# Reshaping a minibinder for a *Mitsuokella multacida* cation transporter

An aspartate, set in a loop just ahead of two closely spaced cysteines, marked the binding site on this cation transporter from *Mitsuokella multacida*. Facing it was a three-helix minibinder of 86 residues.

Target sequence: MRALFASGKVPELPAAAGAREEVLPSGAEVETIPVPEPHAERKPAPAAETLPQRSYRIEVDCANCANLMEQAANKVDGVKHAAINFMMQEMKVEFERDADQQSVMERVREACKKIEDDCEIYI

Starting binder: SRRERIRRRLARMLRRHMGFDENYTEEHISDDFLRRQERIIYQRMMMYLRLYLEARREGDEENIRMYRNDYLNYRLMLMLVRELLQ

Predicted starting complex, target first:
């Protein structure tokens, strides 16, 4: 009886409002609802040509800080698109075609550290 | 070690998000504490999910963003606690 609501299920954020329910800890389950995806930084649709991209492990302890870090990363020269997945603790970076990826990521890390000096990006 | 780094991260998050005193460190984290915190953190995570859903129904953009962030912070803390309890 203790821990019934901690029995391992962590609900994803819903996208649709139709899953409203008075979800009380007293045994009601949250109805499964699709999590809204952050499409805010989706670039205009280019041709289906591949661009260089990489994923980086990160550490960030604040979801708002992660949002600000994502915004800062998108402003760095050489970054075409950057996205942070807070729950995976991961940053995906799509680079401009001829970017020096190492140099770009060092500047991304520097920009992120100005927002949250406890954060880490493993380049 | 990896577990010690998780304990340090958890202590920082407890101070940042749950109002723990600035002197609270990873050395204060016991297994009994982790079991109690798992329950509290889960309940708060679920509370913020409910608030998020309500804000979405009302179209309250600021609260949608705030409660989404709160939910995600507690969800990460729960993951760290559960990893330390394994």
């Amino acid at each position: 009886m203790r821990a019934l609501f901690a029995s391992g299920k962590v609900p994803e954020l819903p996208a649709a409002a139709g899953a409203r329910e008075e979800v009380l800890p007293s045994g009601a389950e949250v109805e499964t609802i699709p999590v809204p995806e952050p499409h805010a930084e989706r670039k205009p649709a280019p041709a289906a040509e591949t661009l260089p991209q990489r994923s980086y492990r990160i550490e960030v302890d604040c979801a708002n800080c992660a949002n600000l870090m994502e915004q800062a990363a998108n402003k760095v020269d050489g970054v075409k698109h950057a996205a942070i997945n807070f729950m995976m603790q991961e940053m995906k970076v799509e680079f401009e075609r001829d970017a020096d990826q190492q140099s770009v990521m060092e500047r991304v890390r520097e920009a992120c550290k100005k927002i949250e000096d406890d954060c880490e990006i493993y380049i | 070690s990896r577990r010690e780094r998780i304990r340090r991260r958890l202590a920082r998050m407890l101070r940042r998000h749950m109002g723990f005193d600035e002197n609270y460190t990873e050395e204060h984290i016991s297994d009994d504490f982790l079991r109690r915190q798992e329950r509290i953190i889960y309940q708060r995570m679920m509370m913020y999910l409910r608030l998020y859903l309500e804000a979405r129904r009302e179209g309250d953009e600021e609260n949608i963003r705030m409660y989404r962030n709160d939910y995600l912070n507690y969800r990460l803390m729960l993951m760290l606690v559960r990893e330390l309890l394994q």

Binder helix 1 met that aspartate, target Asp61, and the nearby Glu59 and Glu116 with a row of arginines. Helix 2 lay along the target's N-terminal segment, while helix 3 covered target Ala63, Phe86 and Met87.

All structures and binding outcomes here were predictions, with no laboratory measurements behind them. In each round, a script made swaps in the working design, the best binder so far, and the variant was compared with it.

## Round 1: Phe33Ala/Asn73Asp

Binder Phe33, in helix 2, had no regular target contact; Asn73, in helix 3, hydrogen-bonded to the backbone of target Ala63. Predicted affinity was higher, and both swaps were kept. Asp73, similar in shape to asparagine, preserved the bond and also touched target Cys62, while Ala33 made no contact. Either swap could have supplied the gain.

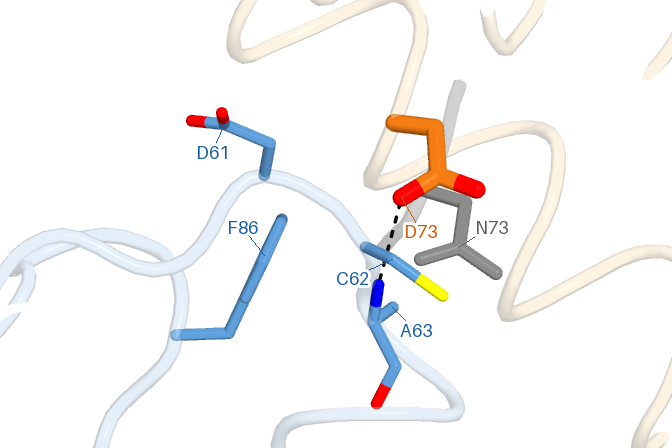
Asn73Asp, with the old side chain in gray, the new in orange, and target Asp61, Cys62, Ala63 and Phe86 in blue. Only one of the repeated predictions is pictured each time, with dashes for its possible hydrogen bonds; the text goes by what most predictions agree on, which may be fewer bonds.

## Round 2: Tyr42Phe/Asp70Ala

Binder Tyr42, in helix 2, grazed target Phe5, Ala6 and Lys9; Asp70, in helix 3, had no partner. The pair was predicted to strengthen binding and was carried forward. Phe42 settled against target Phe5 and Gly8, and binder Met46 also reached Phe5. Losing the hydroxyl may have suited this nonpolar patch, though removing a negative charge near an acidic target could also have helped.

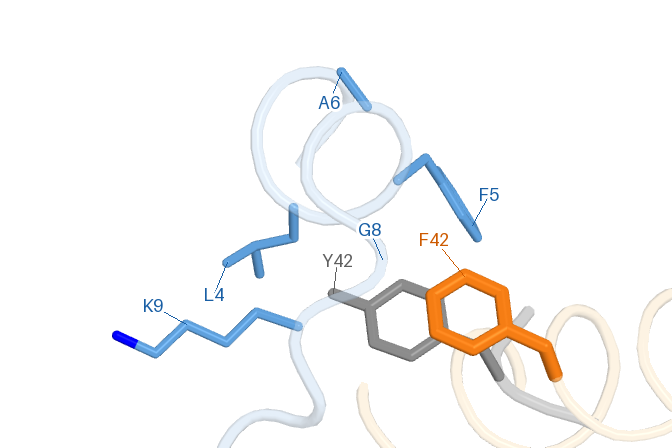
Tyr42Phe beside target Phe5, Ala6, Gly8 and Lys9.

## Round 3: Leu49Tyr/Asn69Glu

Binder Leu49, in helix 2, rested on target Pro11, and Asn69, in helix 3, on target Ala63 and Asn64. The modelled interaction got much weaker, and the variant was dropped. Glu69 kept those contacts and bonded to target Asn67, but the binder shifted and Tyr49 found no partner. The bulkier ring or the new charge may have been responsible.

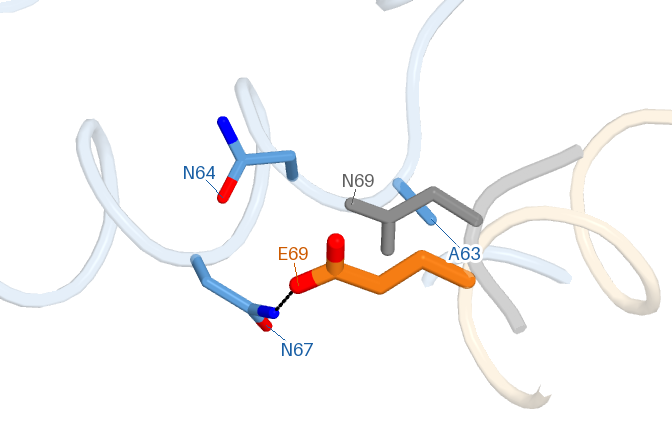
Asn69Glu with target Ala63, Asn64 and Asn67.

## Round 4: Arg12Tyr/Arg50Val

Binder Arg12, in helix 1, formed a salt bridge with target Asp61 and touched Asp118; Arg50, in helix 2, touched target Met1. Predicted affinity was far lower, so both arginines stayed. The variant could not be placed reliably. Loss of the salt bridge was a plausible, unisolated cause.

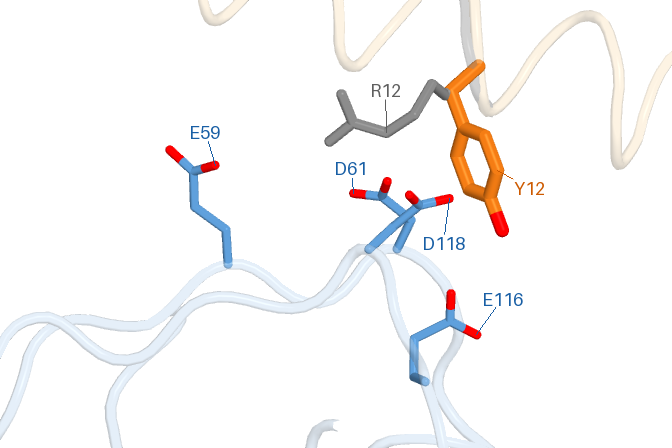
Arg12Tyr overlaid on the earlier pose, with target Glu59, Asp61, Glu116 and Asp118.

## Round 5: Phe42Val/Arg75Asn

Binder Phe42 touched target Phe5 and Gly8, while Arg75, in helix 3, engaged target Val10, Pro11, Glu12 and Met87. The predicted effect was neutral, leaving the working design unchanged. Asn75 only brushed Met87, and Val42 moved to target Glu21 and Leu24. New helix 2 contacts may have offset those lost.

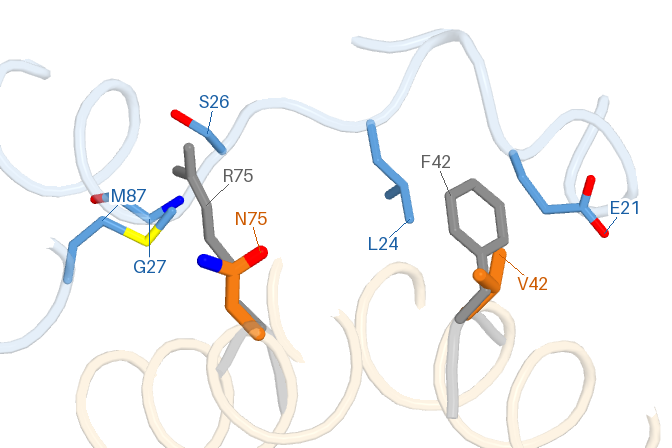
Phe42Val/Arg75Asn near target Glu21, Leu24 and Met87, with the old binder overlaid on the new pose.

## Round 6: Arg16Val/Leu53Val

Binder Arg16, in helix 1, lay against target Cys62 and paired with Glu116; Leu53, in helix 2, touched target Pro14. The variant was expected to be a much weaker binder and was discarded. It docked differently, with neither valine in contact, probably because valine lacked the reach of either residue and the charge of arginine.

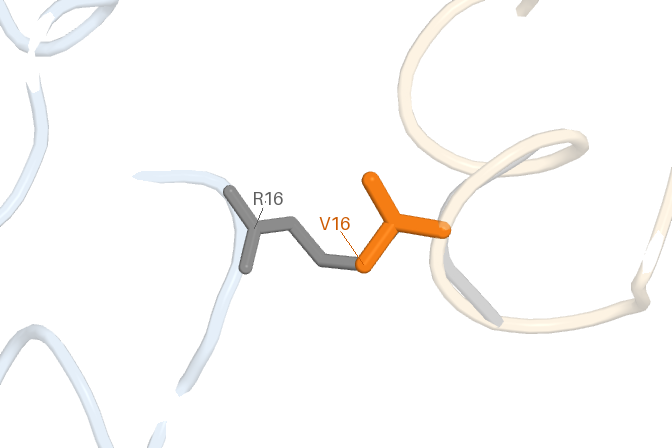
Arg16Val, with the old binder overlaid on the new pose and no target residue close enough to draw.

## Round 7: Met46Tyr/Asn69Glu

Binder Met46, in helix 2, touched target Phe5 and Pro11, and Asn69 touched target Ala63 and Asn64. The predicted effect was strongly negative, and neither swap was kept. Tyr46 moved to target Leu24, Pro25 and Val30, while Glu69 again bonded to target Asn67. Two large losses cast suspicion on the glutamate, although each also involved a new tyrosine.

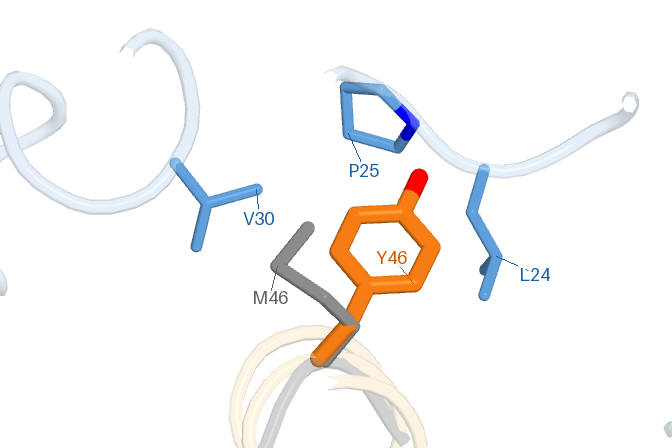
Met46Tyr near target Leu24, Pro25 and Val30, with the old binder overlaid on the new pose.

## Round 8: Arg16Lys/Asp73Ser

Binder Arg16 engaged target Cys62 and Glu116, and Asp73 the backbone of target Ala63. These swaps were predicted to weaken binding and were rejected. Ser73 kept the backbone bond; Lys16 left Cys62 but formed salt bridges with target Asp61, Glu116 and Asp118. Arginine's flat end group may have offered packing that charge alone could not replace, or serine may have carried the cost.

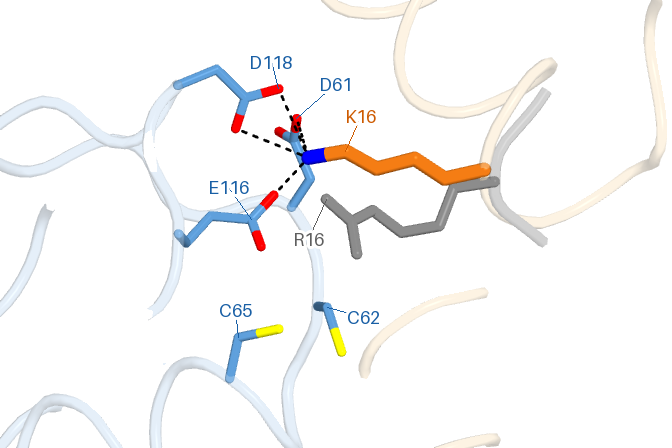
Arg16Lys among target Asp61, Cys62, Glu116 and Asp118.

## Round 9: Leu49Met/Tyr52Leu

In binder helix 2, Leu49 touched target Pro11, and Tyr52 engaged target Leu13 and Pro14. Predicted affinity hardly changed, and the working design stood. Met49 reached target Leu24 as the binder shifted, and Leu52 lost contact, suggesting that helix 2 had alternative resting places.

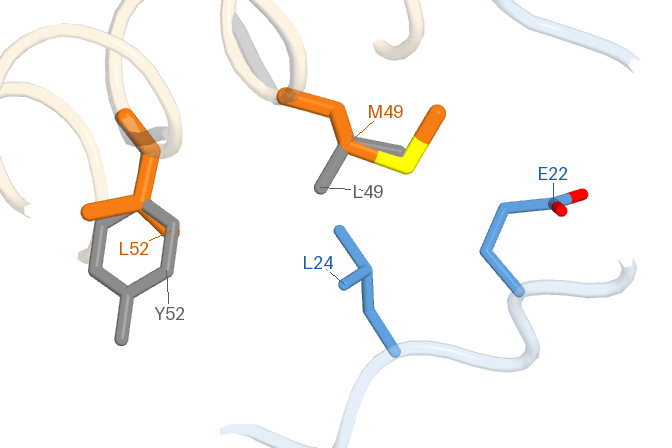
Leu49Met/Tyr52Leu near target Glu22 and Leu24, with the old binder overlaid on the new pose.

## Round 10: Phe42Gln/Leu49Met

Binder Phe42 lay on target Phe5 and Gly8, and Leu49 on target Pro11. The modelled interaction was about as strong as before, and neither swap was adopted. In a different docking arrangement, Gln42 had no partner and Met49 met target Ile33. An aromatic ring at position 42 thus appeared dispensable.

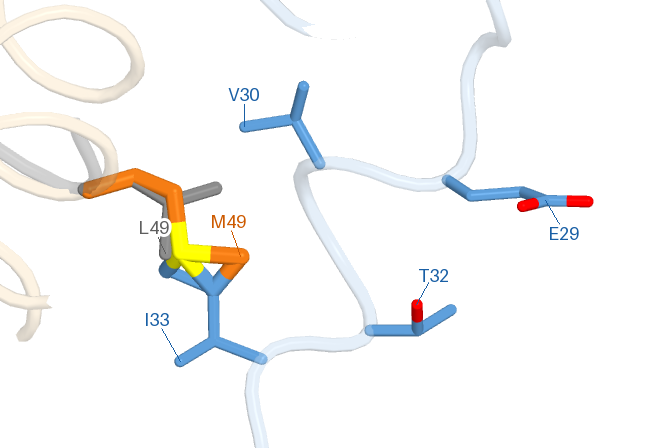
Leu49Met near target Val30, Thr32 and Ile33, with the old binder overlaid on the new pose.

## Round 11: Arg9Asn/Leu72Trp

Binder Arg9, in helix 1, paired with target Asp61 and engaged Glu59, Val60 and Gln89. Leu72, in helix 3, nestled among target Ala63, Phe86 and Met87. Predicted affinity fell sharply, and the variant was dropped. Asn9 made no contact, while Trp72 spread over target Val35 through Pro38 and Met87 as the binder shifted. The larger ring either failed to repay the lost arginine network or added to the disruption.

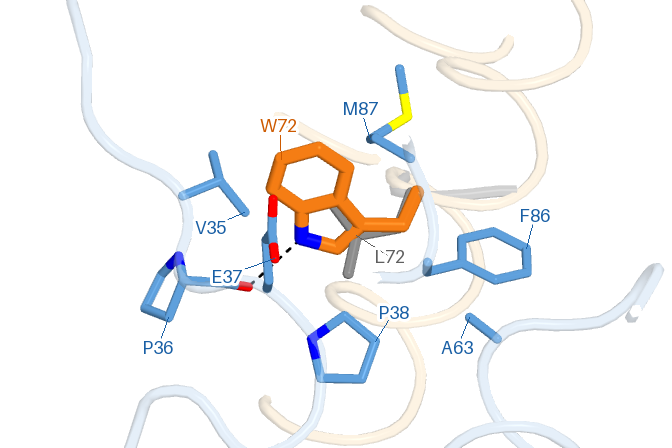
Leu72Trp near target Pro36, Phe86 and Met87, with the old binder overlaid on the new pose.

## Round 12: Arg50Ile/Leu76Ile

Binder Arg50 touched target Met1, and Leu76, in helix 3, touched target Phe86 and Gln89. The pair was predicted to weaken binding greatly and was set aside. Ile50 added target Phe5, Ile76 traded Gln89 for target Met87, and binder Arg9 lost its packing against target Glu59. Branching nearer the backbone at position 76 may have disturbed the fit.

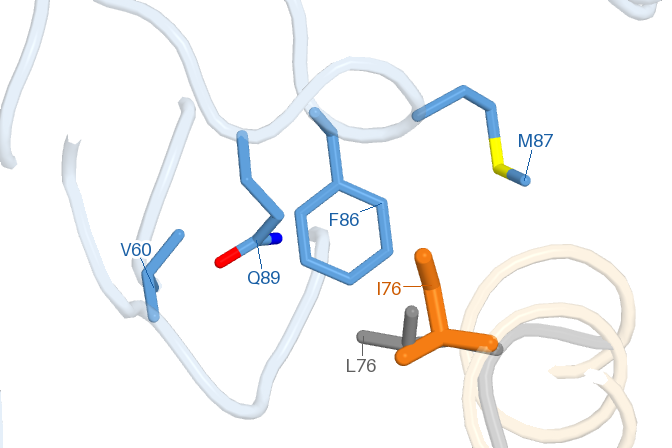
Leu76Ile with target Val60, Phe86, Met87 and Gln89.

## Round 13: Arg9Val/Met79Val

Binder Arg9 held its network around target Asp61, and Met79, in helix 3, touched target Met87. The variant was expected to be a far weaker binder and was rejected. No trustworthy arrangement emerged, but the result agreed with round 11 in suggesting a need for arginine's length and charge.

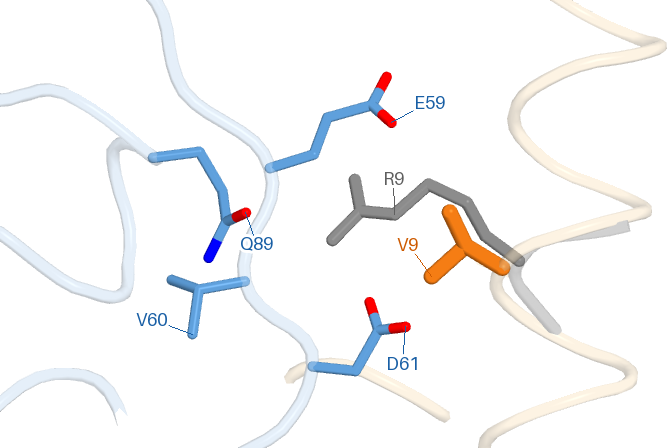
Arg9Val overlaid on the earlier pose, with target Glu59, Val60, Asp61 and Gln89.

## Round 14: Arg68Gln/Leu76Ile

In binder helix 3, Arg68 touched target Leu13, and Leu76 touched target Phe86 and Gln89. The modelled interaction became much weaker, so neither swap survived. The binder shifted, Gln68 met target Pro36, and Ile76 again exchanged Gln89 for target Met87. The repetition pointed toward isoleucine without isolating it.

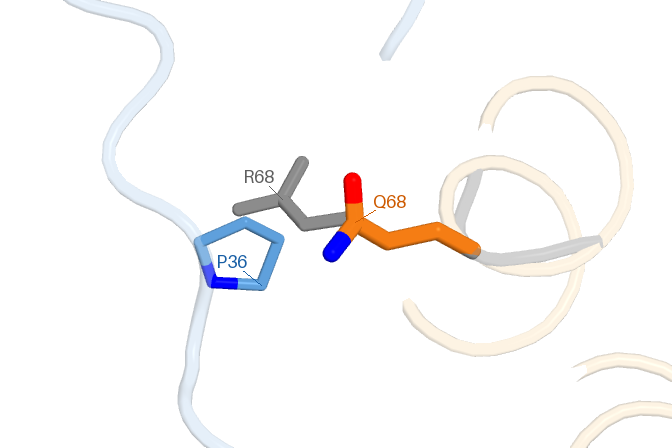
Arg68Gln near target Pro36, with the old binder overlaid on the new pose.

## Round 15: Arg56Leu/Arg82His

Binder Arg56, in helix 2, and Arg82, in helix 3, hydrogen-bonded to the target backbone at Ala15 and Gly8, respectively. Predicted affinity stayed about level, and the working design was retained. Both new residues lost contact as the binder shifted, so these peripheral bonds probably contributed little.

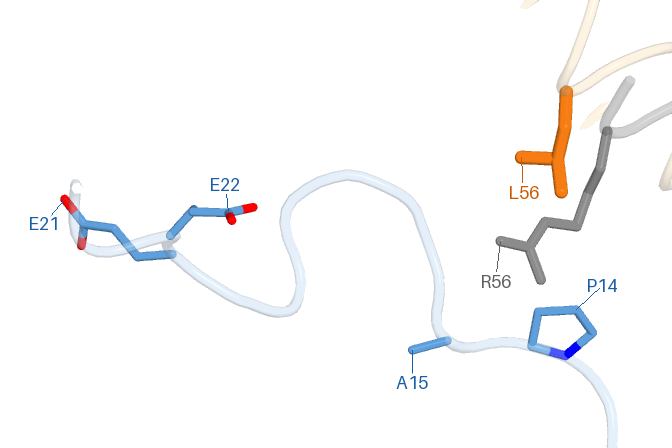
Arg56Leu with target Pro14, Ala15, Glu21 and Glu22.

## Round 16: Leu14Met/Leu80Phe

Neither binder Leu14, in helix 1, nor Leu80, in helix 3, consistently touched the target. The predicted effect was positive, and both swaps entered the working design. The new residues made no contact either, but the binder shifted: its Arg9 gained a salt bridge with target Glu59, while its Arg75 released target Pro11 and Glu12. Altered packing within the binder was a possible, indirect explanation.

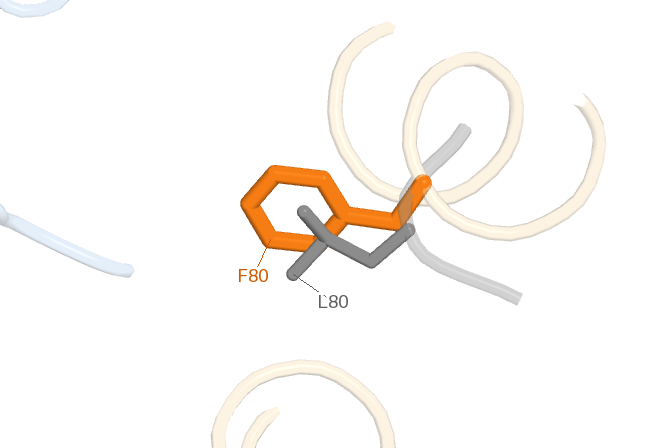
Leu80Phe, with no target residue close enough to draw.

## Round 17: Arg75Phe/Leu76Met

Binder Arg75 now rested on target Met87, and Leu76 on target Phe86. Predicted affinity was lower, and the pair was discarded. Both contacts survived a shift, and Met76 added target Gln89, so the contacts did not explain the loss.

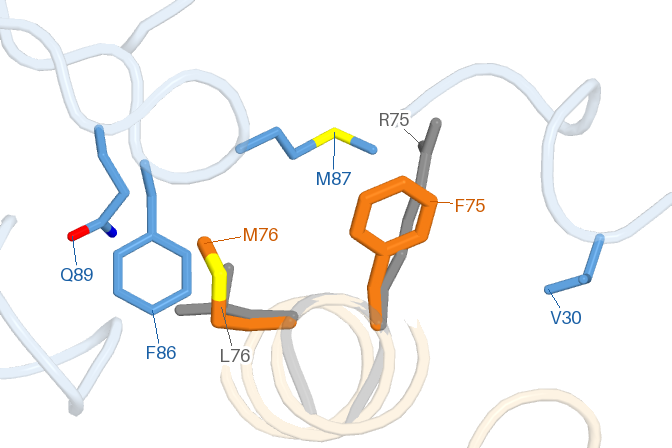
Arg75Phe/Leu76Met near target Phe86, Met87 and Gln89, with the old binder overlaid on the new pose.

## Round 18: Tyr52Ile/Arg56Leu

Binder Tyr52 now only skimmed target Pro36, and Arg56 had no partner. Predicted binding was essentially unchanged, and the swaps were not kept. The binder shifted with neither replacement in contact, again suggesting that these positions mattered little.

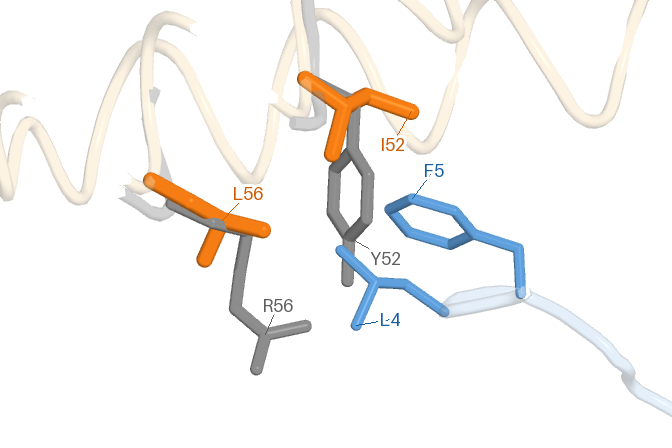
Tyr52Ile/Arg56Leu near target Leu4 and Phe5, with the old binder overlaid on the new pose.

## Round 19: Tyr71Phe/Leu78Val

Binder Tyr71 and Leu78, both in helix 3, lacked lasting target contacts. The variant was expected to be a weaker binder and was dropped. After a shift, Phe71 lay against target Pro11, Glu12 and Leu13, and Val78 grazed target Val10. These added contacts left the loss unexplained, though valine's poorer fit in helices may have contributed.

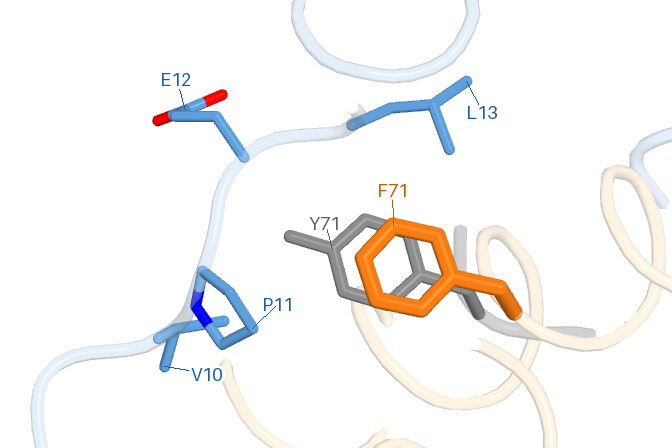
Tyr71Phe with target Val10, Pro11, Glu12 and Leu13.

## The final design

The best design came from round 16 and carried Leu14Met/Phe33Ala/Tyr42Phe/Asp70Ala/Asn73Asp/Leu80Phe. Its predicted affinity was far higher than that of the starting binder, and its interface was modelled with confidence.

Final binder: SRRERIRRRLARMMRRHMGFDENYTEEHISDDALRRQERIIFQRMMMYLRLYLEARREGDEENIRMYRNAYLDYRLMLMFVRELLQ

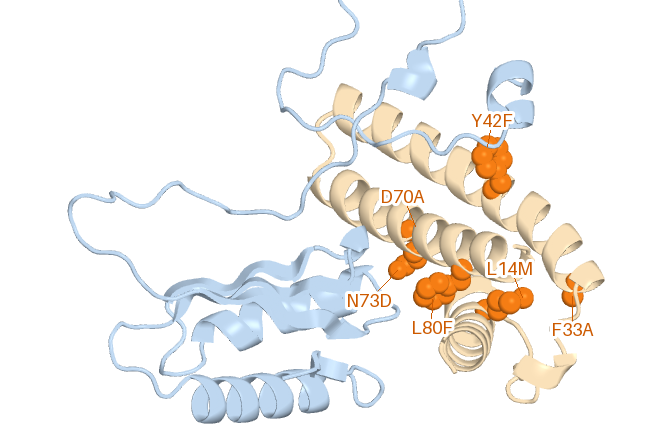
The final complex, with the target pale blue, the binder pale orange and side chains that differ from the start as orange spheres.

## What the target wanted from a binder

The predictions favored arginines at binder positions 9, 12 and 16, facing target Glu59, Asp61, Glu116 and Asp118. Every variant that replaced one lost predicted affinity, even when lysine preserved the charge. On helix 3, they favored leucines at 72 and 76 against the nonpolar surface around target Phe86, a neutral asparagine at 69, and a short polar residue at 73, aspartate in the best design. Tryptophan at 72, isoleucine or methionine at 76, and glutamate at 69 appeared best avoided, although paired swaps left individual blame uncertain.

Helix 2 was more forgiving. Positions 42, 52 and 56 tolerated replacement, often with a shifted pose, but variants with tyrosine at 46 or 49, or without Arg50 or Leu53, had much lower predicted affinity. Extra contacts alone did not ensure improvement, and four of the six retained swaps lay at positions without regular target contact. Overall, the predictions favored preserving the arginine row and the leucine patch while adjusting the helices around them.